Designing a nanobody against a Methanomicrobiales nucleotidyltransferase domain-containing protein

This site posed a problem of mixed chemistry. Its helices and an exposed strand placed greasy side chains among charged ones, many of them acidic, so a binder had to cover hydrophobic surface without stranding polar groups. The target was a nucleotidyltransferase domain-containing protein from Methanomicrobiales, and the binder was a 126-residue nanobody. Nothing was measured in the lab; all structures and binding effects were computed predictions.

Target sequence: MGKPVLTELFKTEERIRILRYVAGQRQVTTTAVAGATETSKPLVSRYLRLLVKGGFCTQRGRAYTWNENARSLAVKRLLNIDLLAAAVPLPEWSRGIGIYGSYAEGTNTADSDLDLWVLVDEYTPDLEIPAARVEKDASAAAGTEANLLILTPERLSDLRETDQPFYTSLIRSSVTLEGASIDNA

Starting nanobody: QVQLVESGGGLVQAGGSLRLSCAVSGRTFSLYAMGWFRQAPGKEREFVAGIGPLGVLTYVADSAKGRFTISRDNAKNSVYLQMDSLKPEDTALYYCAATIGFLFRGAGNPRKYDYWGQGTQVTVSS

Here is the predicted structure of the unmutated complex.
Amino acid sequence: MGKPVLTELFKTEERIRILRYVAGQRQVTTTAVAGATETSKPLVSRYLRLLVKGGFCTQRGRAYTWNENARSLAVKRLLNIDLLAAAVPLPEWSRGIGIYGSYAEGTNTADSDLDLWVLVDEYTPDLEIPAARVEKDASAAAGTEANLLILTPERLSDLRETDQPFYTSLIRSSVTLEGASIDNA
Amino acid sequence: QVQLVESGGGLVQAGGSLRLSCAVSGRTFSLYAMGWFRQAPGKEREFVAGIGPLGVLTYVADSAKGRFTISRDNAKNSVYLQMDSLKPEDTALYYCAATIGFLFRGAGNPRKYDYWGQGTQVTVSS
């Protein structure tokens, strides 16, 4: 019988730092986590065992692998949204900003790109430089390459007509961080 | 699916000029950032130039700066690579590539591009 896993999962700032790091890696060791999070090895070891007992990780030897079960996906999605909502505020020139793809689904790994969208009324050339700044800031926050897709209602309609697999994936996975959503467009 | 067709390759003497074109199928051309890559025999594919969806931001590899210019004409669904002051080292198969969205620091990474043409050969004689 285990204790309530949610309480122990988020108990301290140190545990949350470990969780963010571990959930973002394909595989870790106690030593690698302790170094990356500047946390003691005994604390890291105890927490990794908690993650294994809770079903979030699978241990083989000294390696811990992040699982892709329902609860692990939900936790990673929460961590991604929490990080990016703070780091990527709604630009004044846009109506909405969000994520899609692996970060939105909680399936992202260390090699994954961060996929973002912004919704604007019209896509004009003067938006490209401000958009590059949003992409740069998101990339810095996530520690990975970010890709920004600038959307209008017309561009969404065009995607639906000419690249339906991409459109379907975009709409299905989309998570709005702030402002207007794209799934009503 | 998007299709990309390069043209304008050929044989040219060193110091000469050549203009490559890439025609992109469909009415969604303005959704794509575009790149030019090249591959010489026995070498890795390398980035040459990239351009954002509306042509405001351009990126040119150091080996091509001052000699090559990338541009696009969204009305004609085409992207161009103007190559001036050509050198024998520019001899390669040149590829056009596309990806949905916006390019930033990843313009030079071929993994970022979802669609590729078949290439057009450029040969620069000494």
């Amino acid at each position: 019988m285990g204790k309530p896993v949610l309480t122990e999962l988020f108990k301290t700032e140190e545990r949350i730092r470990i969780l963010r790091y571990v959930a973002g890696q394909r595989q870790v060791t106690t030593t690698a986590v302790a170094g990356a999070t500047e946390t003691s090895k005994p604390l890291v070891s105890r927490y990794l065992r908690l993650l294994v007992k809770g079903g979030f990780c699978t241990q083989r030897g000294r390696a811990y692998t992040w699982n892709e079960n329902a609860r692990s996906l939900a936790v990673k999605r929460l961590l991604n949204i929490d990080l990016l909502a703070a780091a990527v505020p709604l630009p004044e020139w846009s109506r909405g900003i969000g994520i899609y793809g692996s970060y939105a689904e909680g399936t992202n790994t260390a090699d994954s790109d961060l996929d973002l969208w912004v919704l604007v009324d019209e896509y004009t050339p003067d938006l490209e430089i401000p958009a590059a700044r949003v992409e740069k800031d998101a990339s810095a926050a996530a520690g990975t390459e970010a890709n920004l897709l600038i959307l209008t209602p017309e561009r969404l309609s065009d995607l639906r007509e000419t690249d339906q697999p991409f459109y379907t994936s975009l709409i299905r996975s989309s998570v709005t961080l702030e402002g207007a959503s794209i799934d009503n467009a | 699916q998007v299709q990309l067709v390069e043209s304008g390759g050929g044989l040219v003497q060193a110091g000469g000029s050549l203009r490559l074109s890439c025609a992109v199928s469909g009415r969604t051309f303005s959704l794509y950032a575009m790149g030019w890559f090249r591959q010489a025999p026995g070498k890795e594919r390398e980035f040459v130039a990239g351009i954002g969806p509306l042509g405001v931001l351009t990126y040119v590899a150091d080996s091509a700066k001052g000699r090559f210019t990338i541009s696009r004409d969204n009305a004609k669904n085409s992207v161009y690579l103007q190559m001036d002051s050509l050198k024998p080292e520019d001899t390669a198969l040149y590829y056009c590539a596309a990806t949905i969205g916006f390019l930033f620091r990843g313009a030079g990474n071929p993994r970022k591009y979802d669609y590729w043409g078949q290439g057009t050969q450029v040969t620069v004689s000494s």

Numbering runs sequentially along each chain, without an antibody scheme. Every change was made in the nanobody, and each step was compared with the current lead, initially the starting design.

The first step combined Ser30Asn in CDR1 with Leu54Val and Leu57Gly in CDR2. Ser30 had grazed the target's Tyr123 and Arg155. Leu54 had rested on target residues Tyr123, Thr124 and Pro125, with a backbone hydrogen bond to Glu128, against which Leu57 also lay. The variant ranked worse. It yielded no reliable pose, and although trimming two leucines may have cost packing, no single change could be blamed.

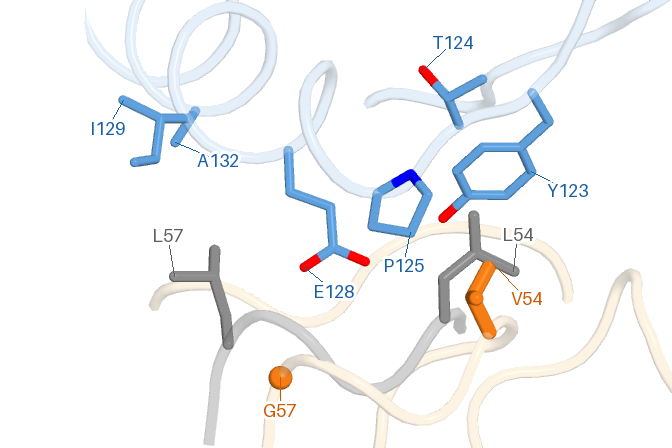
Leu54Val and Leu57Gly near the target's Tyr123, Pro125 and Glu128, with old side chains gray, new ones orange and target residues blue. Each close-up shows one of several predicted models, with close polar atoms joined by dashes; the text goes by what most predictions agree on, which may be fewer bonds.

Phe102Trp enlarged a CDR3 ring that had lain against the target's helical Glu128, Ala131, Ala132 and Glu135, while its backbone hydrogen-bonded to that of Leu148 on the strand. The predicted effect was about neutral. Tryptophan only brushed Glu135 and Leu148, and the contacts did not explain why that loss cost so little.

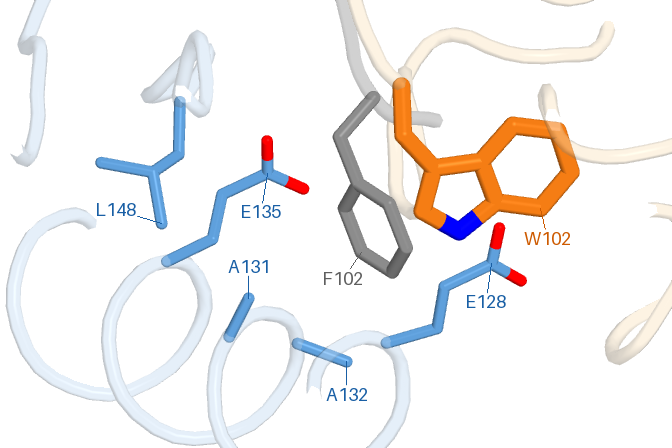
Phe102Trp with the target's Ala131, Ala132, Glu135 and Leu148.

Leu57Asp put an acid in place of the leucine leaning on the target's Glu128. This was expected to hurt. The complex could not be modelled with confidence, but giving up a nonpolar contact and setting one carboxylate beside another would plausibly be costly.

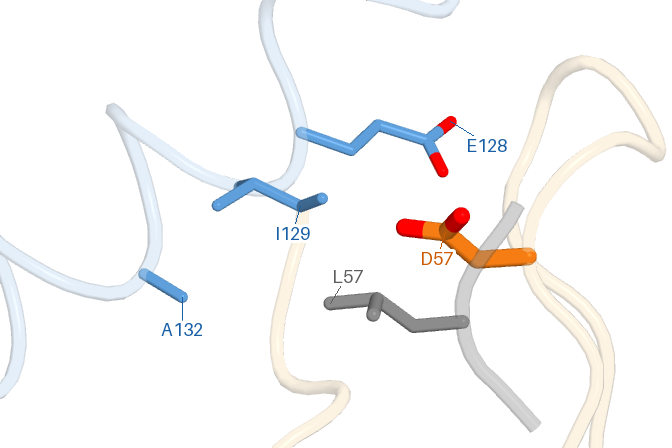
Leu57Asp beside the target's Glu128, Ile129 and Ala132.

Leu54Trp brought a large ring to the position covering the target's Tyr123 through Pro125. The ranking stayed about level. Tryptophan contacted Tyr123 and Arg155 and no longer made the backbone bond to Glu128, while the binder's Thr28 gained a hydrogen bond to the target's Thr162. One set of contacts seemed to have been traded for another of similar worth.

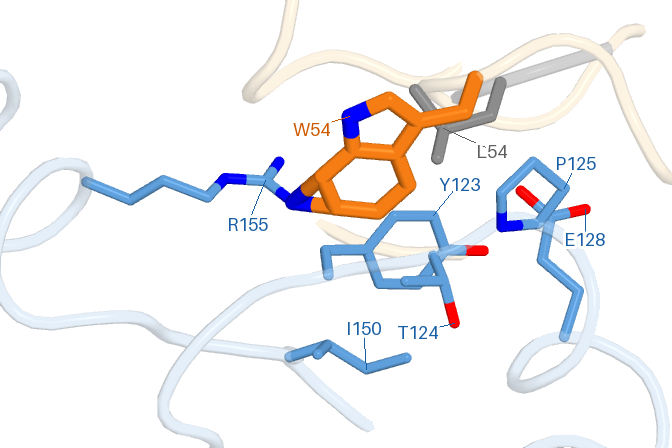
Leu54Trp among the target's Tyr123, Pro125, Glu128 and Arg155.

Arg27Asn, Val56His and Phe102His came together, one in each CDR. Arg27 had formed a salt bridge with the target's Glu161, Val56 had touched Pro125 and bonded to Glu128 through its backbone, and Phe102 had sat between helix and strand. By the model, this variant was less likely to bind. No trustworthy pose emerged. Removing a charge pair while making two hydrophobic contacts more polar offered several possible causes.

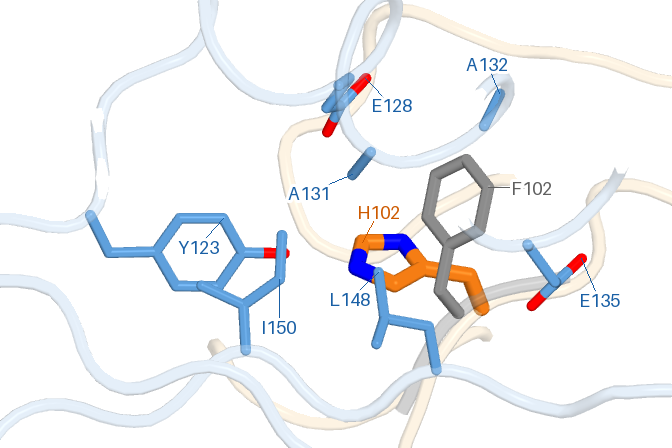
Phe102His with the target's Glu128, Ala131, Glu135 and Leu148.

Leu54Pro replaced the leucine over the target's Tyr123 and Pro125, whose backbone had bonded to Glu128. It was predicted to weaken binding, and the pose became uncertain. Proline lacks a backbone NH to donate, but tryptophan had lost the same bond without penalty, so proline's restriction of the loop shape probably mattered too.

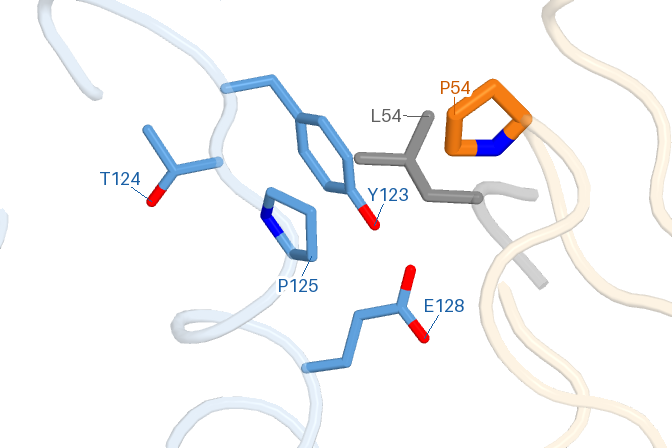
Leu54Pro next to the target's Tyr123, Thr124, Pro125 and Glu128.

Tyr115Arg altered a CDR3 residue that had hydrogen-bonded to the target's Asp163. Predicted binding was essentially unchanged. Arginine found no lasting partner despite the nearby acid, which suggested that the original bond was dispensable.

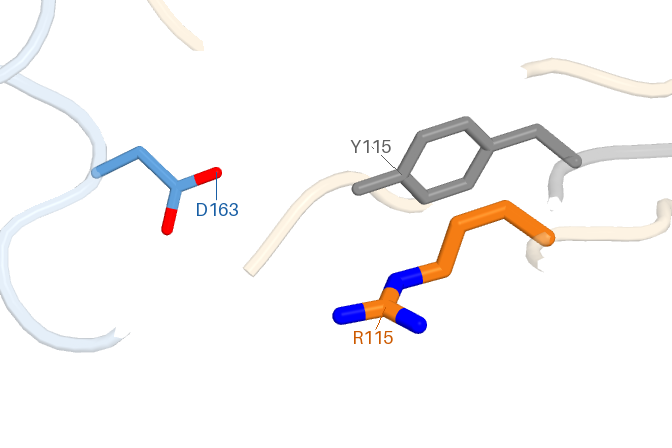
Tyr115Arg and the target's Asp163.

Ile100Pro, Gly101Glu and Pro110Glu all fell in CDR3. Ile100 had touched the target's Leu149 and Phe166, Gly101 had skimmed Leu148 and Leu149, and Pro110 had made no regular contact. The combination ranked about the same. Pro100 swapped the hydrophobic contacts for a backbone bond to the target's Arg155, Glu101 sat near the like-charged target residue Asp115, and Glu110 stayed free. The binder's Arg105 also gained a backbone bond to Glu135, so gains and losses may have cancelled.

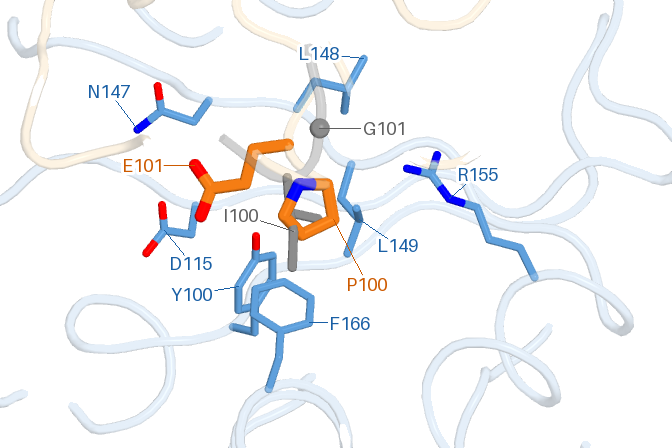
Ile100Pro and Gly101Glu with the target's Asp115, Leu149, Arg155 and Phe166.

Leu31Arg added a positive charge in CDR1, where leucine had nestled against the target's Arg155 and Leu159. The predicted effect was negative. Without a dependable pose the reason was an inference: a charged group likely suited neither the hydrophobic contact nor the neighboring arginine.

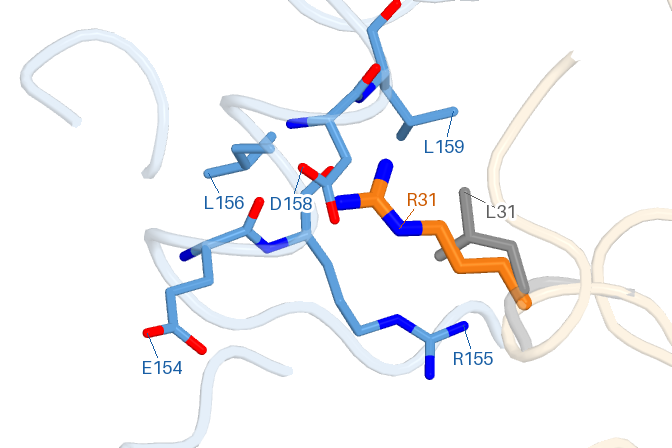
Leu31Arg, laid onto the earlier design's pose, near the target's Arg155, Asp158 and Leu159.

Phe102Leu removed the aromatic ring lying along the target's Glu128 to Glu135 stretch. It was expected to make little difference. Leucine touched Ala131, Glu135 and Leu148 and kept the backbone pairing with Leu148, while the binder's Arg27 gained a salt bridge to Asp158. Aromaticity was apparently not required here.

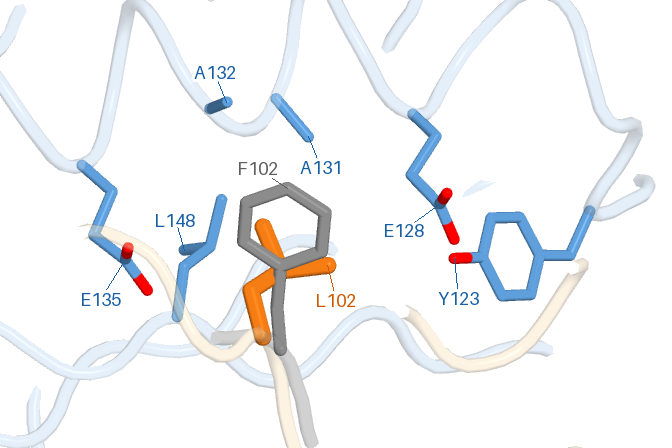
Phe102Leu with the target's Ala131, Glu135 and Leu148.

The next step joined Leu31Ile, Gly101Tyr and Phe102Tyr. The old residues had met the target at Arg155 and Leu159, lightly at the strand, and between strand and helix, respectively. The variant ranked neither better nor worse. Ile31 lay against Arg155 and bonded to it through the backbone, Tyr101 reached Asn147, and Tyr102 shifted to Tyr123 and Ile150. These loops seemed able to rearrange around uncharged replacements without net benefit.

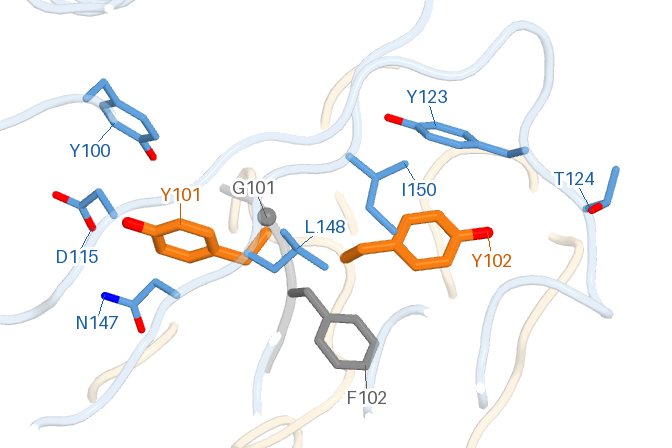
Phe102Tyr and Gly101Tyr near the target's Tyr123, Asn147 and Ile150.

Gly52Ser added a small hydroxyl side chain in CDR2, where glycine had scarcely reached the target's Glu128. It was predicted to strengthen binding greatly and became the current lead. Ser52 hydrogen-bonded to Glu128, and the binder's Leu31, Ile100 and Lys112 gained packing against Asp158, Leu159 and Asn147, respectively. Serine probably supplied a well-placed donor to a carboxylate already held by the CDR2 backbone, and may also have steadied the loop.

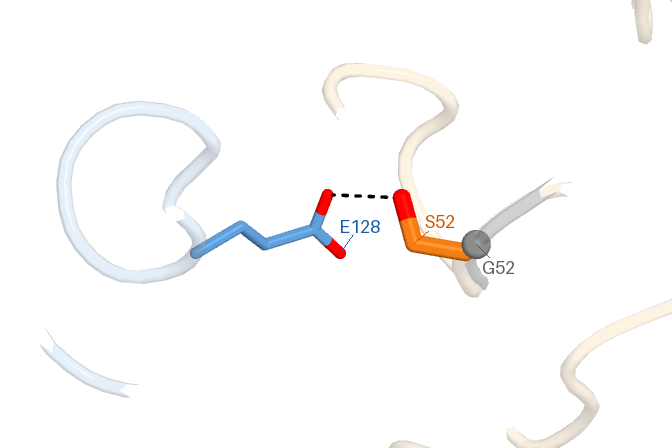
Gly52Ser beside the target's Glu128.

Arg27Tyr, Leu54Ile and Lys112Asp were made on this new lead. Arg27 had paired with the target's Glu161, Leu54 had covered Tyr123 through Pro125 and Glu128, and Lys112 had formed salt bridges with Asp113 and Glu145 plus a hydrogen bond to Asn147. The set ranked worse. Ile54 kept most of leucine's contacts, but Tyr27 had no stable partner and Asp112 faced two acids. The lost salt bridges and added repulsion were the likeliest causes, though neither was tested alone.

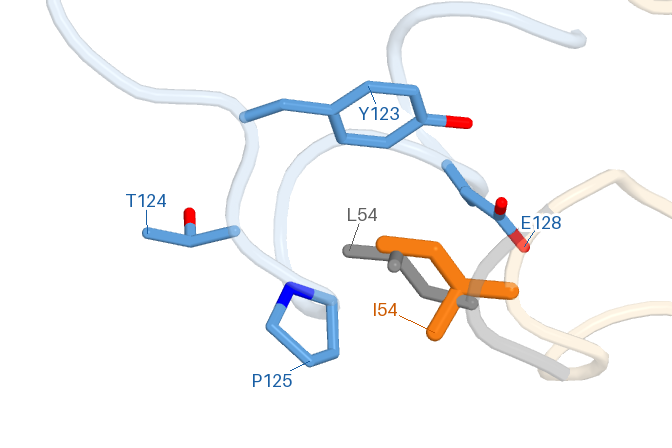
Leu54Ile with the target's Tyr123, Thr124, Pro125 and Glu128.

Ala33Leu, Ser52Gly and Val56Ala followed. Ala33 had made no consistent contact, Ser52 had bonded to the target's Glu128, and Val56 had touched Pro125, Glu128 and Ile129. The predicted effect was strongly negative. Leu33 found no partner, Gly52 lost the hydrogen bond, and Ala56 no longer reached Ile129. Given serine's earlier effect on its own, its removal probably explained much of the drop, although the other changes could have contributed.

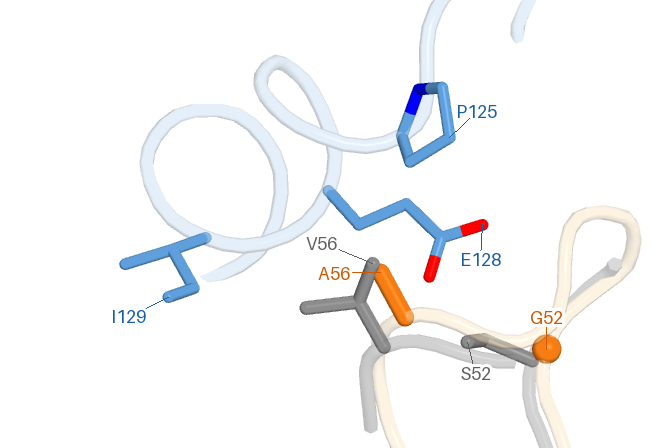
Val56Ala and Ser52Gly near the target's Pro125, Glu128 and Ile129.

Leu31Glu, Pro53Phe and Gly55Arg were tried together. In the current lead, Leu31 had contacted the target's Arg155 and Asp158, Pro53 had rested on Tyr123, and Gly55 had just skirted Glu128. The model made this variant far less likely to bind and gave no convincing pose. A charge at position 31 may again have been unwelcome, and replacing proline and glycine could have distorted the CDR2 turn, but these effects could not be separated.

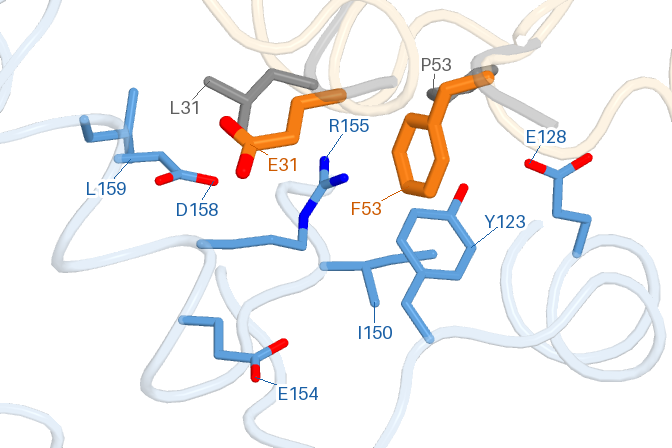
Leu31Glu and Pro53Phe, laid onto the earlier design's pose, with the target's Tyr123, Arg155 and Asp158.

Another step combined Leu54Ala, Gly101Ile and Ala107Val. Leu54 had spread over the target's Tyr123 through Pro125 and Glu128, Gly101 had hardly met the strand, and Ala107 had no steady partner. The set was expected to help and became the current lead. Ala54 kept the Pro125 contact and the backbone bond to Glu128, Ile101 settled against Asn147 and Leu149, and Val107 remained unengaged. The binder's Leu31 now reached Tyr123. Better coverage of the strand was a plausible reason, but no change was isolated.

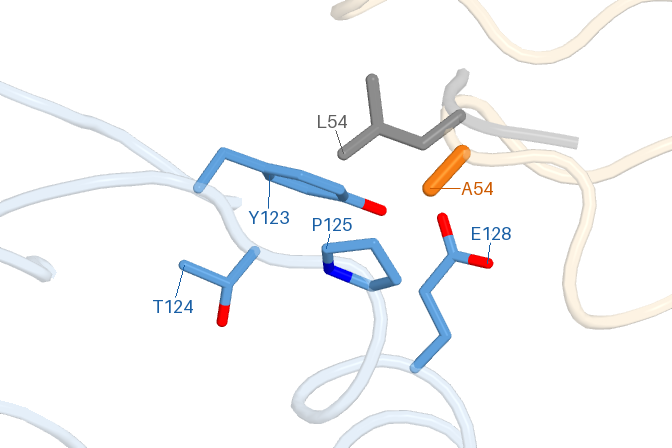
Leu54Ala with the target's Tyr123, Thr124, Pro125 and Glu128.

That design was the best overall, carrying Gly52Ser, Leu54Ala, Gly101Ile and Ala107Val. It ranked far better than the start, and its interface was predicted with confidence.

Final nanobody: QVQLVESGGGLVQAGGSLRLSCAVSGRTFSLYAMGWFRQAPGKEREFVAGISPAGVLTYVADSAKGRFTISRDNAKNSVYLQMDSLKPEDTALYYCAATIIFLFRGVGNPRKYDYWGQGTQVTVSS

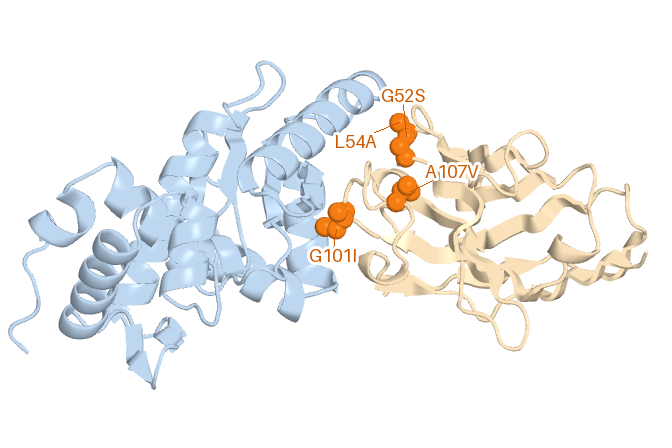
The whole final complex, with the target pale blue, the binder pale orange and side chains that differ from the start as orange spheres.

The predictions favored, above all, a binder that surrounded the target's Glu128 with hydrogen bonds, from a small hydroxyl at position 52 and the backbone at 54 and 56, with nonpolar packing from Val56 and Leu57. Position 54 accepted side chains from alanine to tryptophan, though proline fared poorly. In CDR3, the favored design placed hydrophobic residues at 100 to 102 along the target's Asn147 to Ile150 strand, with leucine or tryptophan tolerated in place of Phe102, and laid Phe104 on the adjacent helix. It kept positive charges at 27 and 112, facing the target's Asp158 and its Asp113 and Glu145 pair, and a nonpolar residue at 31. The clearest things to avoid were an acid at 57, arginine at 31 and proline at 54. On evidence from combined changes only, the predictions also discouraged an acid at 31 or 112 and bulky replacements at 53 and 55.